# Editing a helical minibinder against a Ktedonobacter DUF2695 protein

A tryptophan in a loop, close to a proline, is the landmark of this site on a DUF2695 domain-containing protein from Ktedonobacter. Beside that loop lie helices offering both polar and hydrophobic side chains. The binder is a helical miniprotein of 83 residues.

Target sequence: MLDQRQFDALSTWLQEPQQCHARPSKKGWRYRCNHTFEHTAIWLRRQGLNVESHLEQLRALGITCDCGILSTLIDWPTP

Starting binder: GGGGGSSEAEAAANLREAEAIAARIRRMRRTTPPHPLARWIYRNVDEIIELVKEYGLKALVRMLKQLLPMYERLRARLLAEAA

This is the structural model for those sequences.
Amino acid sequence: MLDQRQFDALSTWLQEPQQCHARPSKKGWRYRCNHTFEHTAIWLRRQGLNVESHLEQLRALGITCDCGILSTLIDWPTP
Amino acid sequence: GGGGGSSEAEAAANLREAEAIAARIRRMRRTTPPHPLARWIYRNVDEIIELVKEYGLKALVRMLKQLLPMYERLRARLLAEAA
């Protein structure tokens, strides 16, 4: 499981224009999304982490794509 | 414009609420260690405030409400790491 520091680092990279380009608009948060883990898989591989194991953990949380990581971070429930 | 008084009052209330959230984040910024995710949050807070000024939409205030707990969690971690 990614820890909070790793999740913040992944999110920082994913929000960039080359990945998901997360930005606000009058219609809400906008993302460039292809409904895959394309960029997350690249990031996990660069970190030397087991890609399929971590992607399965993300799927278990209901996250199915790169943009879902960002939307989950933004919508993370507070106790 | 004098459009319906309730829609003008709603836009003003939304702007007041948005500005309060932004002010809270900007106050916390003074004691927050530098971090790229925090910089992204500050940029989006500024951008969202401009959108609220232009459109007055409650959905834009909700976006700031989403950023606030994200920022607080990040800030708490950064302060703990700096200690």
């Amino acid at each position: 499981m990614l820890d909070q520091r790793q999740f913040d680092a992944l999110s920082t990279w994913l929000q960039e224009p080359q990945q998901c380009h997360a930005r606000p608009s009058k219609k809400g948060w906008r993302y460039r999304c292809n409904h895959t883990f394309e960029h997350t898989a690249i990031w996990l591989r660069r970190q030397g982490l087991n890609v399929e194991s971590h992607l399965e953990q993300l799927r278990a949380l209901g996250i199915t794509c790169d943009c879902g990581i960002l939307s989950t971070l933004i919508d993370w429930p507070t106790p | 414009g004098g459009g319906g008084g309730s829609s003008e009052a709603e836009a003003a209330a939304n702007l007041r609420e948005a500005e309060a959230i932004a002010a809270r984040i900007r106050r916390m910024r003074r004691t927050t260690p530098p971090h790229p995710l925090a910089r992204w949050i500050y940029r989006n807070v500024d951008e969202i405030i401009e959108l609220v000024k232009e459109y007055g939409l409650k959905a834009l205030v909700r976006m700031l409400k989403q950023l606030l707990p994200m920022y607080e969690r990040l800030r708490a971690r950064l302060l703990a790491e700096a200690a």

All structures and effects described here are computed, with predicted complexes judged at their interface, and none is measured.

In the starting model, the binder's second helix runs from target D8 and Q15 to the loop spanning A22 to W29. Its third helix meets the same loop and continues past target L73 and I74. Each variant is compared with the parent sequence, meaning the best design up to that point.

## L51H and M63D

With L51H and M63D applied, binding to the target is presumably much reduced, and no reliable complex emerges. In the parent sequence, binder L51 rests against target P24 and S25, while binder M63 lies across P24, G28 and W29. Polar replacements probably suit this surface poorly, especially a charged aspartate, though the two effects cannot be separated. Neither edit is kept.

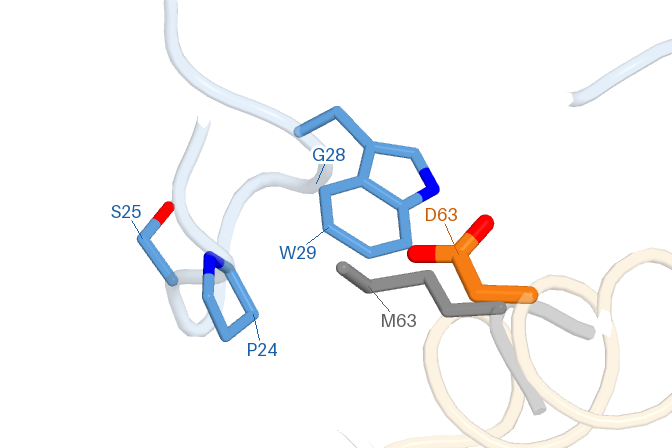
M63D laid onto the parent's pose near target P24, S25, G28 and W29, with the old side chain in gray, the new one in orange and target residues in blue. In every panel, a dashed line is a polar contact in that particular model; the text counts only contacts that most of the models share.

## N44L

After N44L, the predicted affinity for the target is higher. In the binder's second helix, the asparagine touches target P24 and W29, whereas the leucine touches W29 alone. Binder W40 also loses its contact with W29. The gain may come from covering the indole ring with a hydrocarbon instead of an amide that has no hydrogen bond to the target. N44L joins the parent sequence.

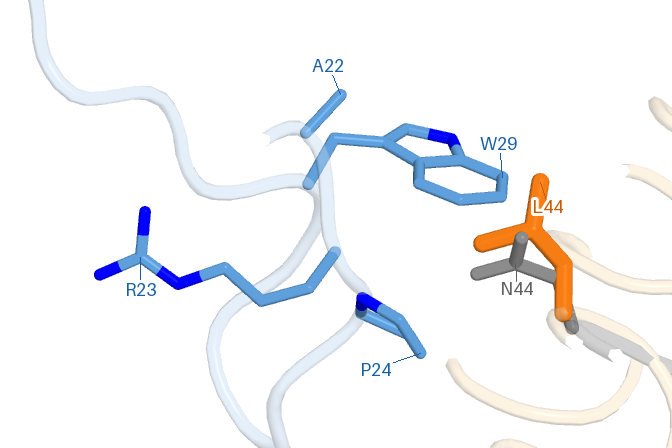
N44L beside target A22, R23, P24 and W29.

## G5E

Introducing G5E into the binder keeps its predicted affinity about the same. Neither residue makes lasting contact with the target from this spot in the first helix. Hydrogen bonds appear elsewhere, from binder R43 to target Q15 and from binder R73 to the backbone of target W76, without a clear benefit. G5 stays.

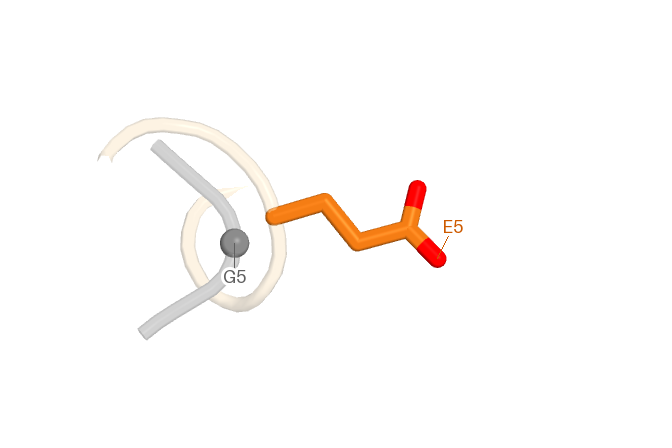
G5E, with no target residue near enough to draw.

## I48M and L51N

With I48M and L51N applied, binding is presumably reduced. Binder M48 keeps the isoleucine's contacts with target P24 and W29, but N51 gives up the leucine's hold on P24 and S25. Binder Y55 shifts from target K26 toward those two residues, and binder A59 meets K26. The lost leucine contacts are the likelier cause, although the methionine may contribute. Both edits are dropped.

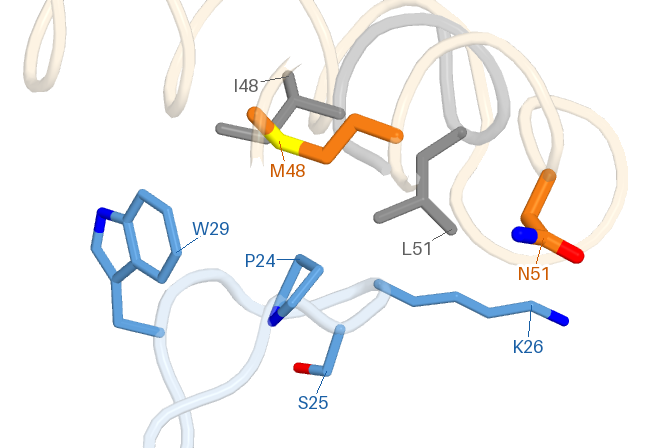
I48M and L51N near target P24, S25, K26 and W29.

## D46E and I48T

After D46E and I48T, the computed affinity is higher. Binder position 46 stays clear of the target with either acid. The smaller T48 retains target P24 but no longer reaches W29, and binder H35 gains a contact with target D8. Glutamate generally favors helices more than aspartate does, and threonine may fit more easily beside L44, but neither edit can be credited alone. Both are carried forward alongside N44L.

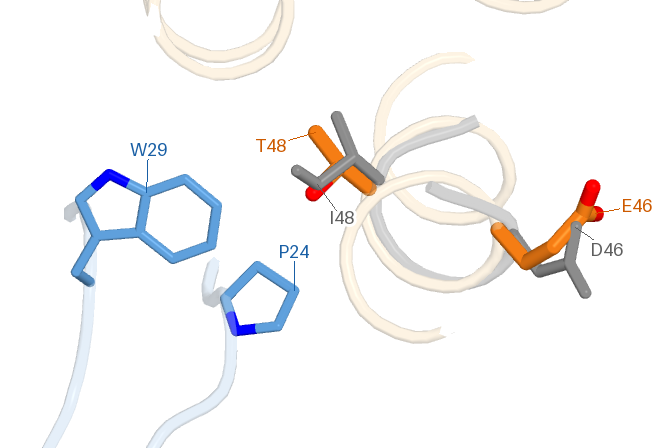
I48T and D46E, shown with target P24 and W29.

## M70I

Introducing M70I lowers the binder's predicted affinity. From the third helix, the methionine lies against target L73 and I74. The isoleucine touches both and adds W76, while binder Q66 loses contact with I74. A rigid, beta-branched side chain may fit this patch less comfortably than a flexible one, even with the added neighbor. M70 is retained.

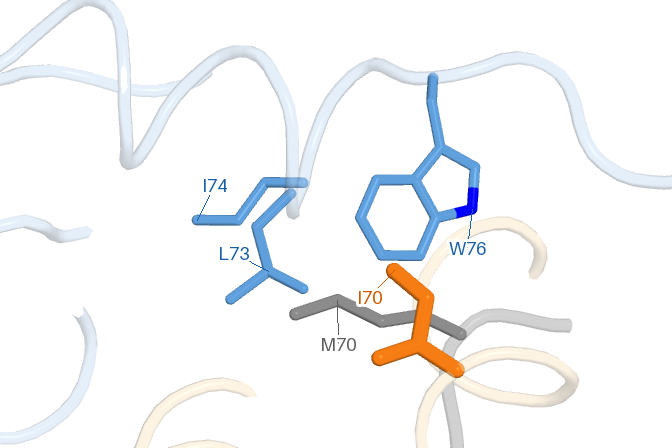
M70I next to target L73, I74 and W76.

## A20R and W40M

With A20R and W40M applied, binding is presumably far weaker, and the binder's placement becomes uncertain. Binder A20, in the first helix, has no regular target partner. Binder W40 hydrogen-bonds to target Q15 and rests against Q15 and A22. Methionine lacks both the broad ring and its NH donor, which makes W40M a natural suspect, but the arginine could also matter. The parent sequence is unchanged.

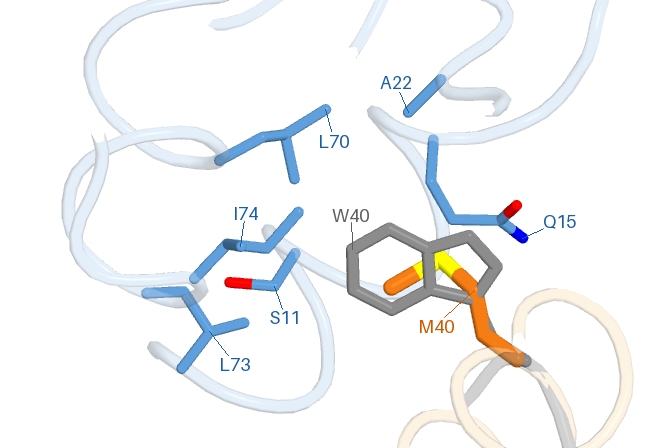
W40M laid onto the parent's pose among target S11, Q15, A22, L70, L73 and I74.

## R77A

After R77A, the expected affinity is much lower, with no trustworthy bound arrangement. Late in the third helix, binder R77 forms a salt bridge with target D8 and leans against Q4. Alanine offers neither the charge nor the reach. This single edit suggests that the arginine secures the end of the interface farthest from the target's loop, and R77 stays.

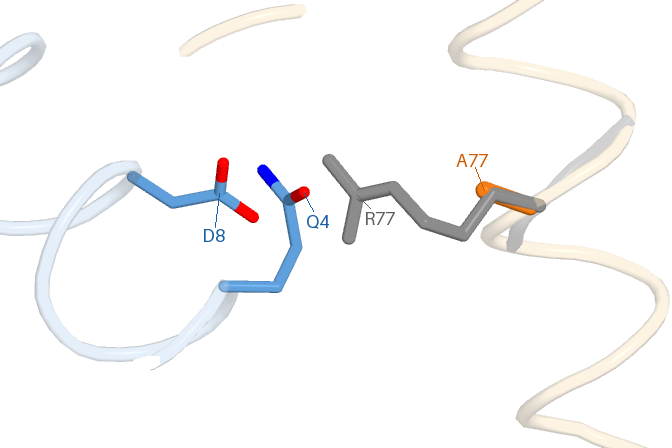
R77A laid onto the parent's pose, facing target Q4 and D8.

## L44H

Introducing L44H sharply lowers the predicted affinity and leaves the complex poorly defined. The binder's leucine normally covers target W29. Polarity alone is an incomplete explanation, since the starting asparagine supports a bound model. Histidine's combination of polarity and a larger, rigid ring may be what this space cannot accept. L44 is kept.

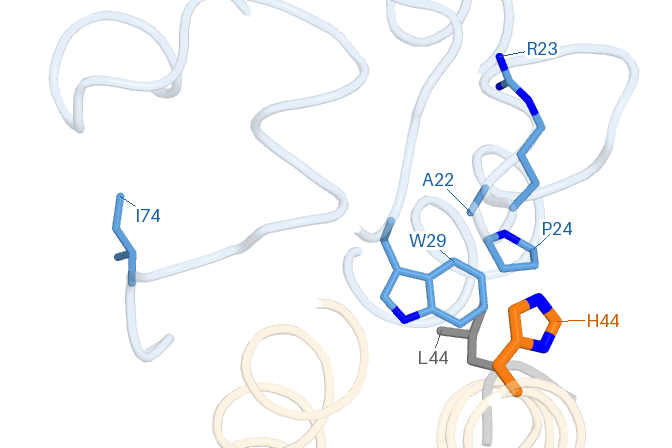
L44H near target A22, R23, P24, W29 and I74.

## W40M and L57E

With W40M and L57E applied, binding is presumably reduced. Binder M40 touches target Q15 and I74 but loses the tryptophan's hydrogen bond to Q15 and its contact with A22. Binder loop position 57 only grazes target K26, before and after. Elsewhere, binder H35 and R43 gain hydrogen bonds to target D8 and the A22 backbone respectively, while binder Q66 lets go of I74.

Methionine at 40 can therefore support a modelled complex. Both variants containing it fall short, which points toward tryptophan, although each carries a second edit. Neither edit here is adopted.

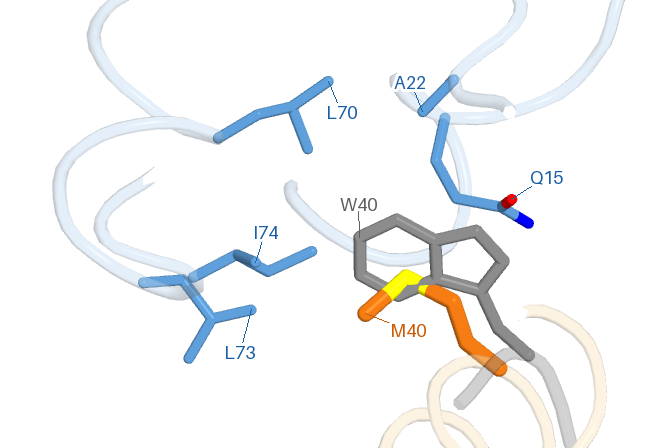
W40M among target Q15, A22, L70, L73 and I74.

## Y55F

After Y55F, the predicted affinity is much lower. At the end of the binder's second helix, either ring lies against target K26, and the variant adds a contact between binder W40 and target L70. These contacts do not explain so large a loss. The hydroxyl may suit the polar surroundings of the lysine, but no hydrogen bond to the target is evident. Y55 remains.

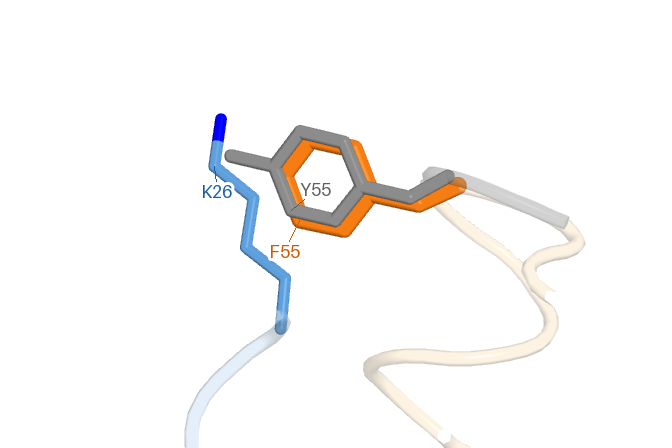
Y55F alongside target K26.

## Y71H

Introducing Y71H leaves the computed affinity essentially unchanged. Although it sits in the binder's third helix next to M70, position 71 does not engage the target with either side chain. Binder W40 again picks up target L70, so that contact seems a poor guide to the outcome. The parent sequence keeps Y71.

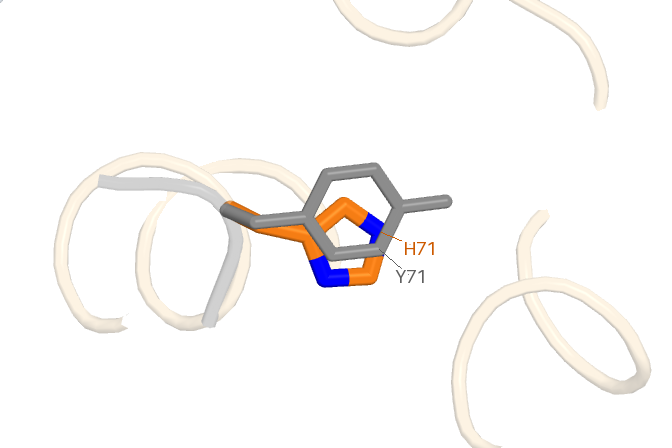
Y71H, with no target residue close enough to show.

## L51T

With L51T applied, binding is presumably greatly reduced. The binder's threonine still meets target S25 but no longer reaches P24. With no accompanying edit, this variant shows the predicted value of the leucine, probably as a nonpolar cover for the proline ring. It agrees in direction with the variants carrying histidine or asparagine here, though lost contacts alone do not explain the differing sizes of the drops. L51 stays.

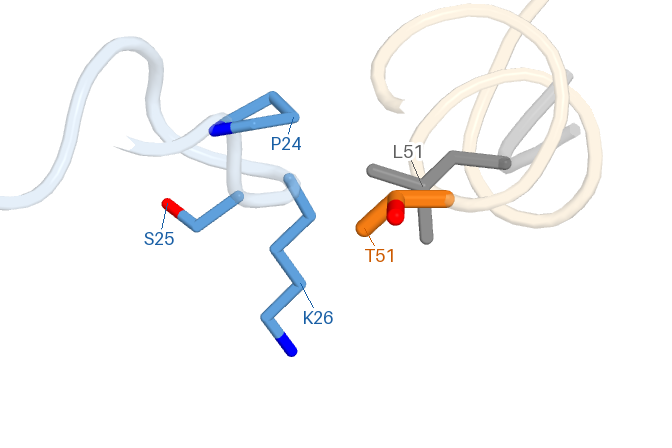
L51T beside target P24, S25 and K26.

## Q66I

After Q66I, the expected affinity is far lower, and the binder finds no convincing position. In the third helix, binder Q66 hydrogen-bonds to target W29 and lies against I74. Isoleucine cannot replace that bond and brings branching close to the backbone. The tryptophan thus seems to want a polar partner as well as hydrophobic cover. Q66 is retained.

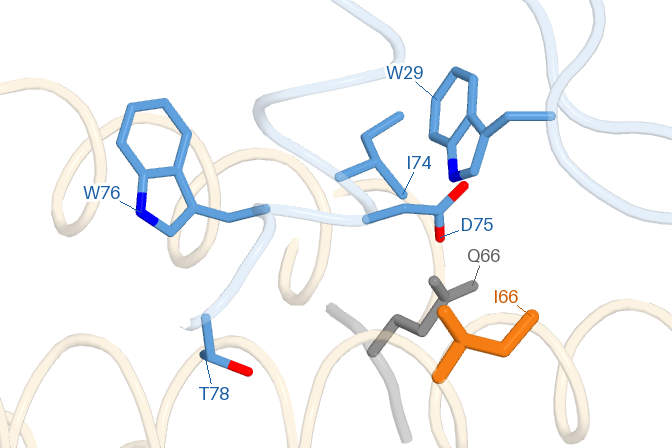
Q66I near target W29, I74, D75, W76 and T78.

## R27E and Y71L

Introducing R27E and Y71L greatly lowers the predicted affinity. Neither binder position contacts the target consistently, before or after, yet the interface rearranges. Binder Q66 loses its hydrogen bond to target W29 and its contact with I74, meeting target P77 instead, while binder W40 and L44 now touch target W76. The charge reversal in the first helix or the loss of an aromatic ring in the third may disturb the binder's own structure. Both edits are discarded.

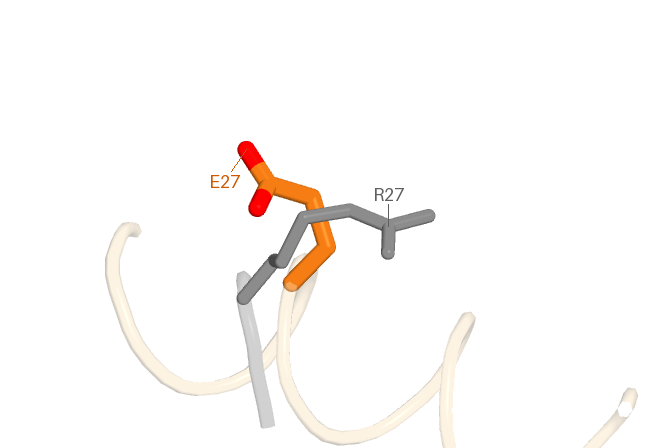
R27E, with no target residue within drawing range.

## L44R

With L44R applied, binding is presumably much weaker, and no dependable complex forms. Arginine can stack against tryptophan, but here it replaces the binder leucine covering target W29 with a long, charged side chain that is probably hard to accommodate. Leucine is thus the most favored residue tried at 44, asparagine is workable, and the larger polar options fare badly. L44 stays.

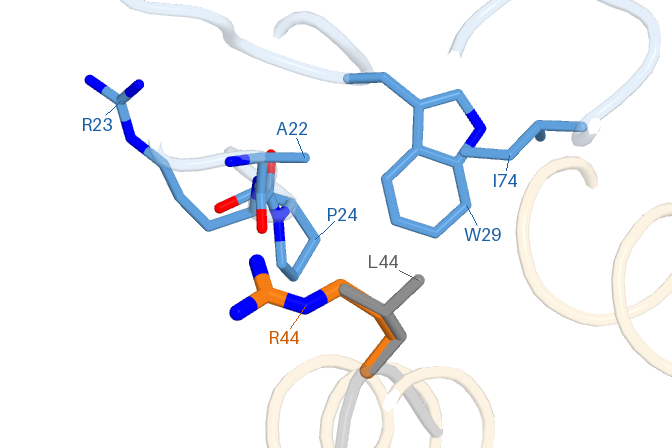
L44R laid onto the parent's pose near target A22, R23, P24, W29 and I74.

## What this target wants from a binder

The best design carries N44L, D46E and I48T. It is predicted to bind better than the starting binder, and its interface is modelled with confidence.

Final binder: GGGGGSSEAEAAANLREAEAIAARIRRMRRTTPPHPLARWIYRLVEETIELVKEYGLKALVRMLKQLLPMYERLRARLLAEAA

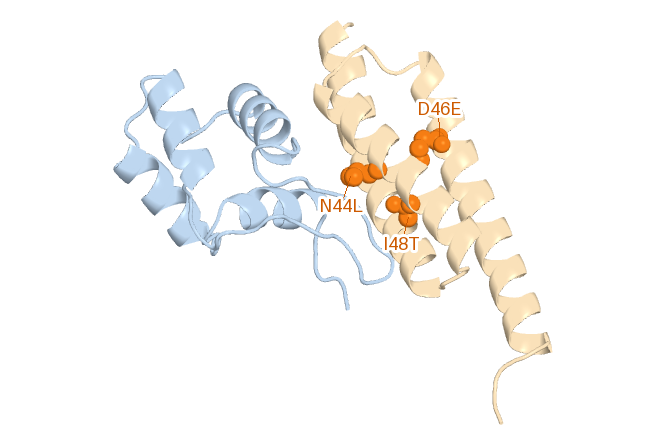
The whole final complex, with the target in pale blue, the binder in pale orange and side chains that differ from the start as orange spheres.

The predictions favor close, largely nonpolar cover for target P24 and W29. Binder L44 against W29 and L51 against P24 have the clearest support. Binder M63 and L67 complete the cover, although M63 is changed only in a pair and L67 is untested. Threonine suits binder position 48, at least together with E46.

Around that core, the models prefer specific partners: binder Q66 to hydrogen-bond with target W29, binder R77 to pair with target D8, and binder Y55, hydroxyl included, beside target K26. Flexible methionine is favored at binder position 70, against target L73 and I74. With less certainty, tryptophan is favored at binder position 40, where it bonds to target Q15.

The predictions argue against bulky polar residues at binder position 44, shorter polar ones at 51, isoleucine at 66 or 70, and truncation of R77. Extra contacts do not reliably signal improvement. Positions outside the interface also need care, since G5E and Y71H appear neutral while R27E with Y71L is predicted to be very costly.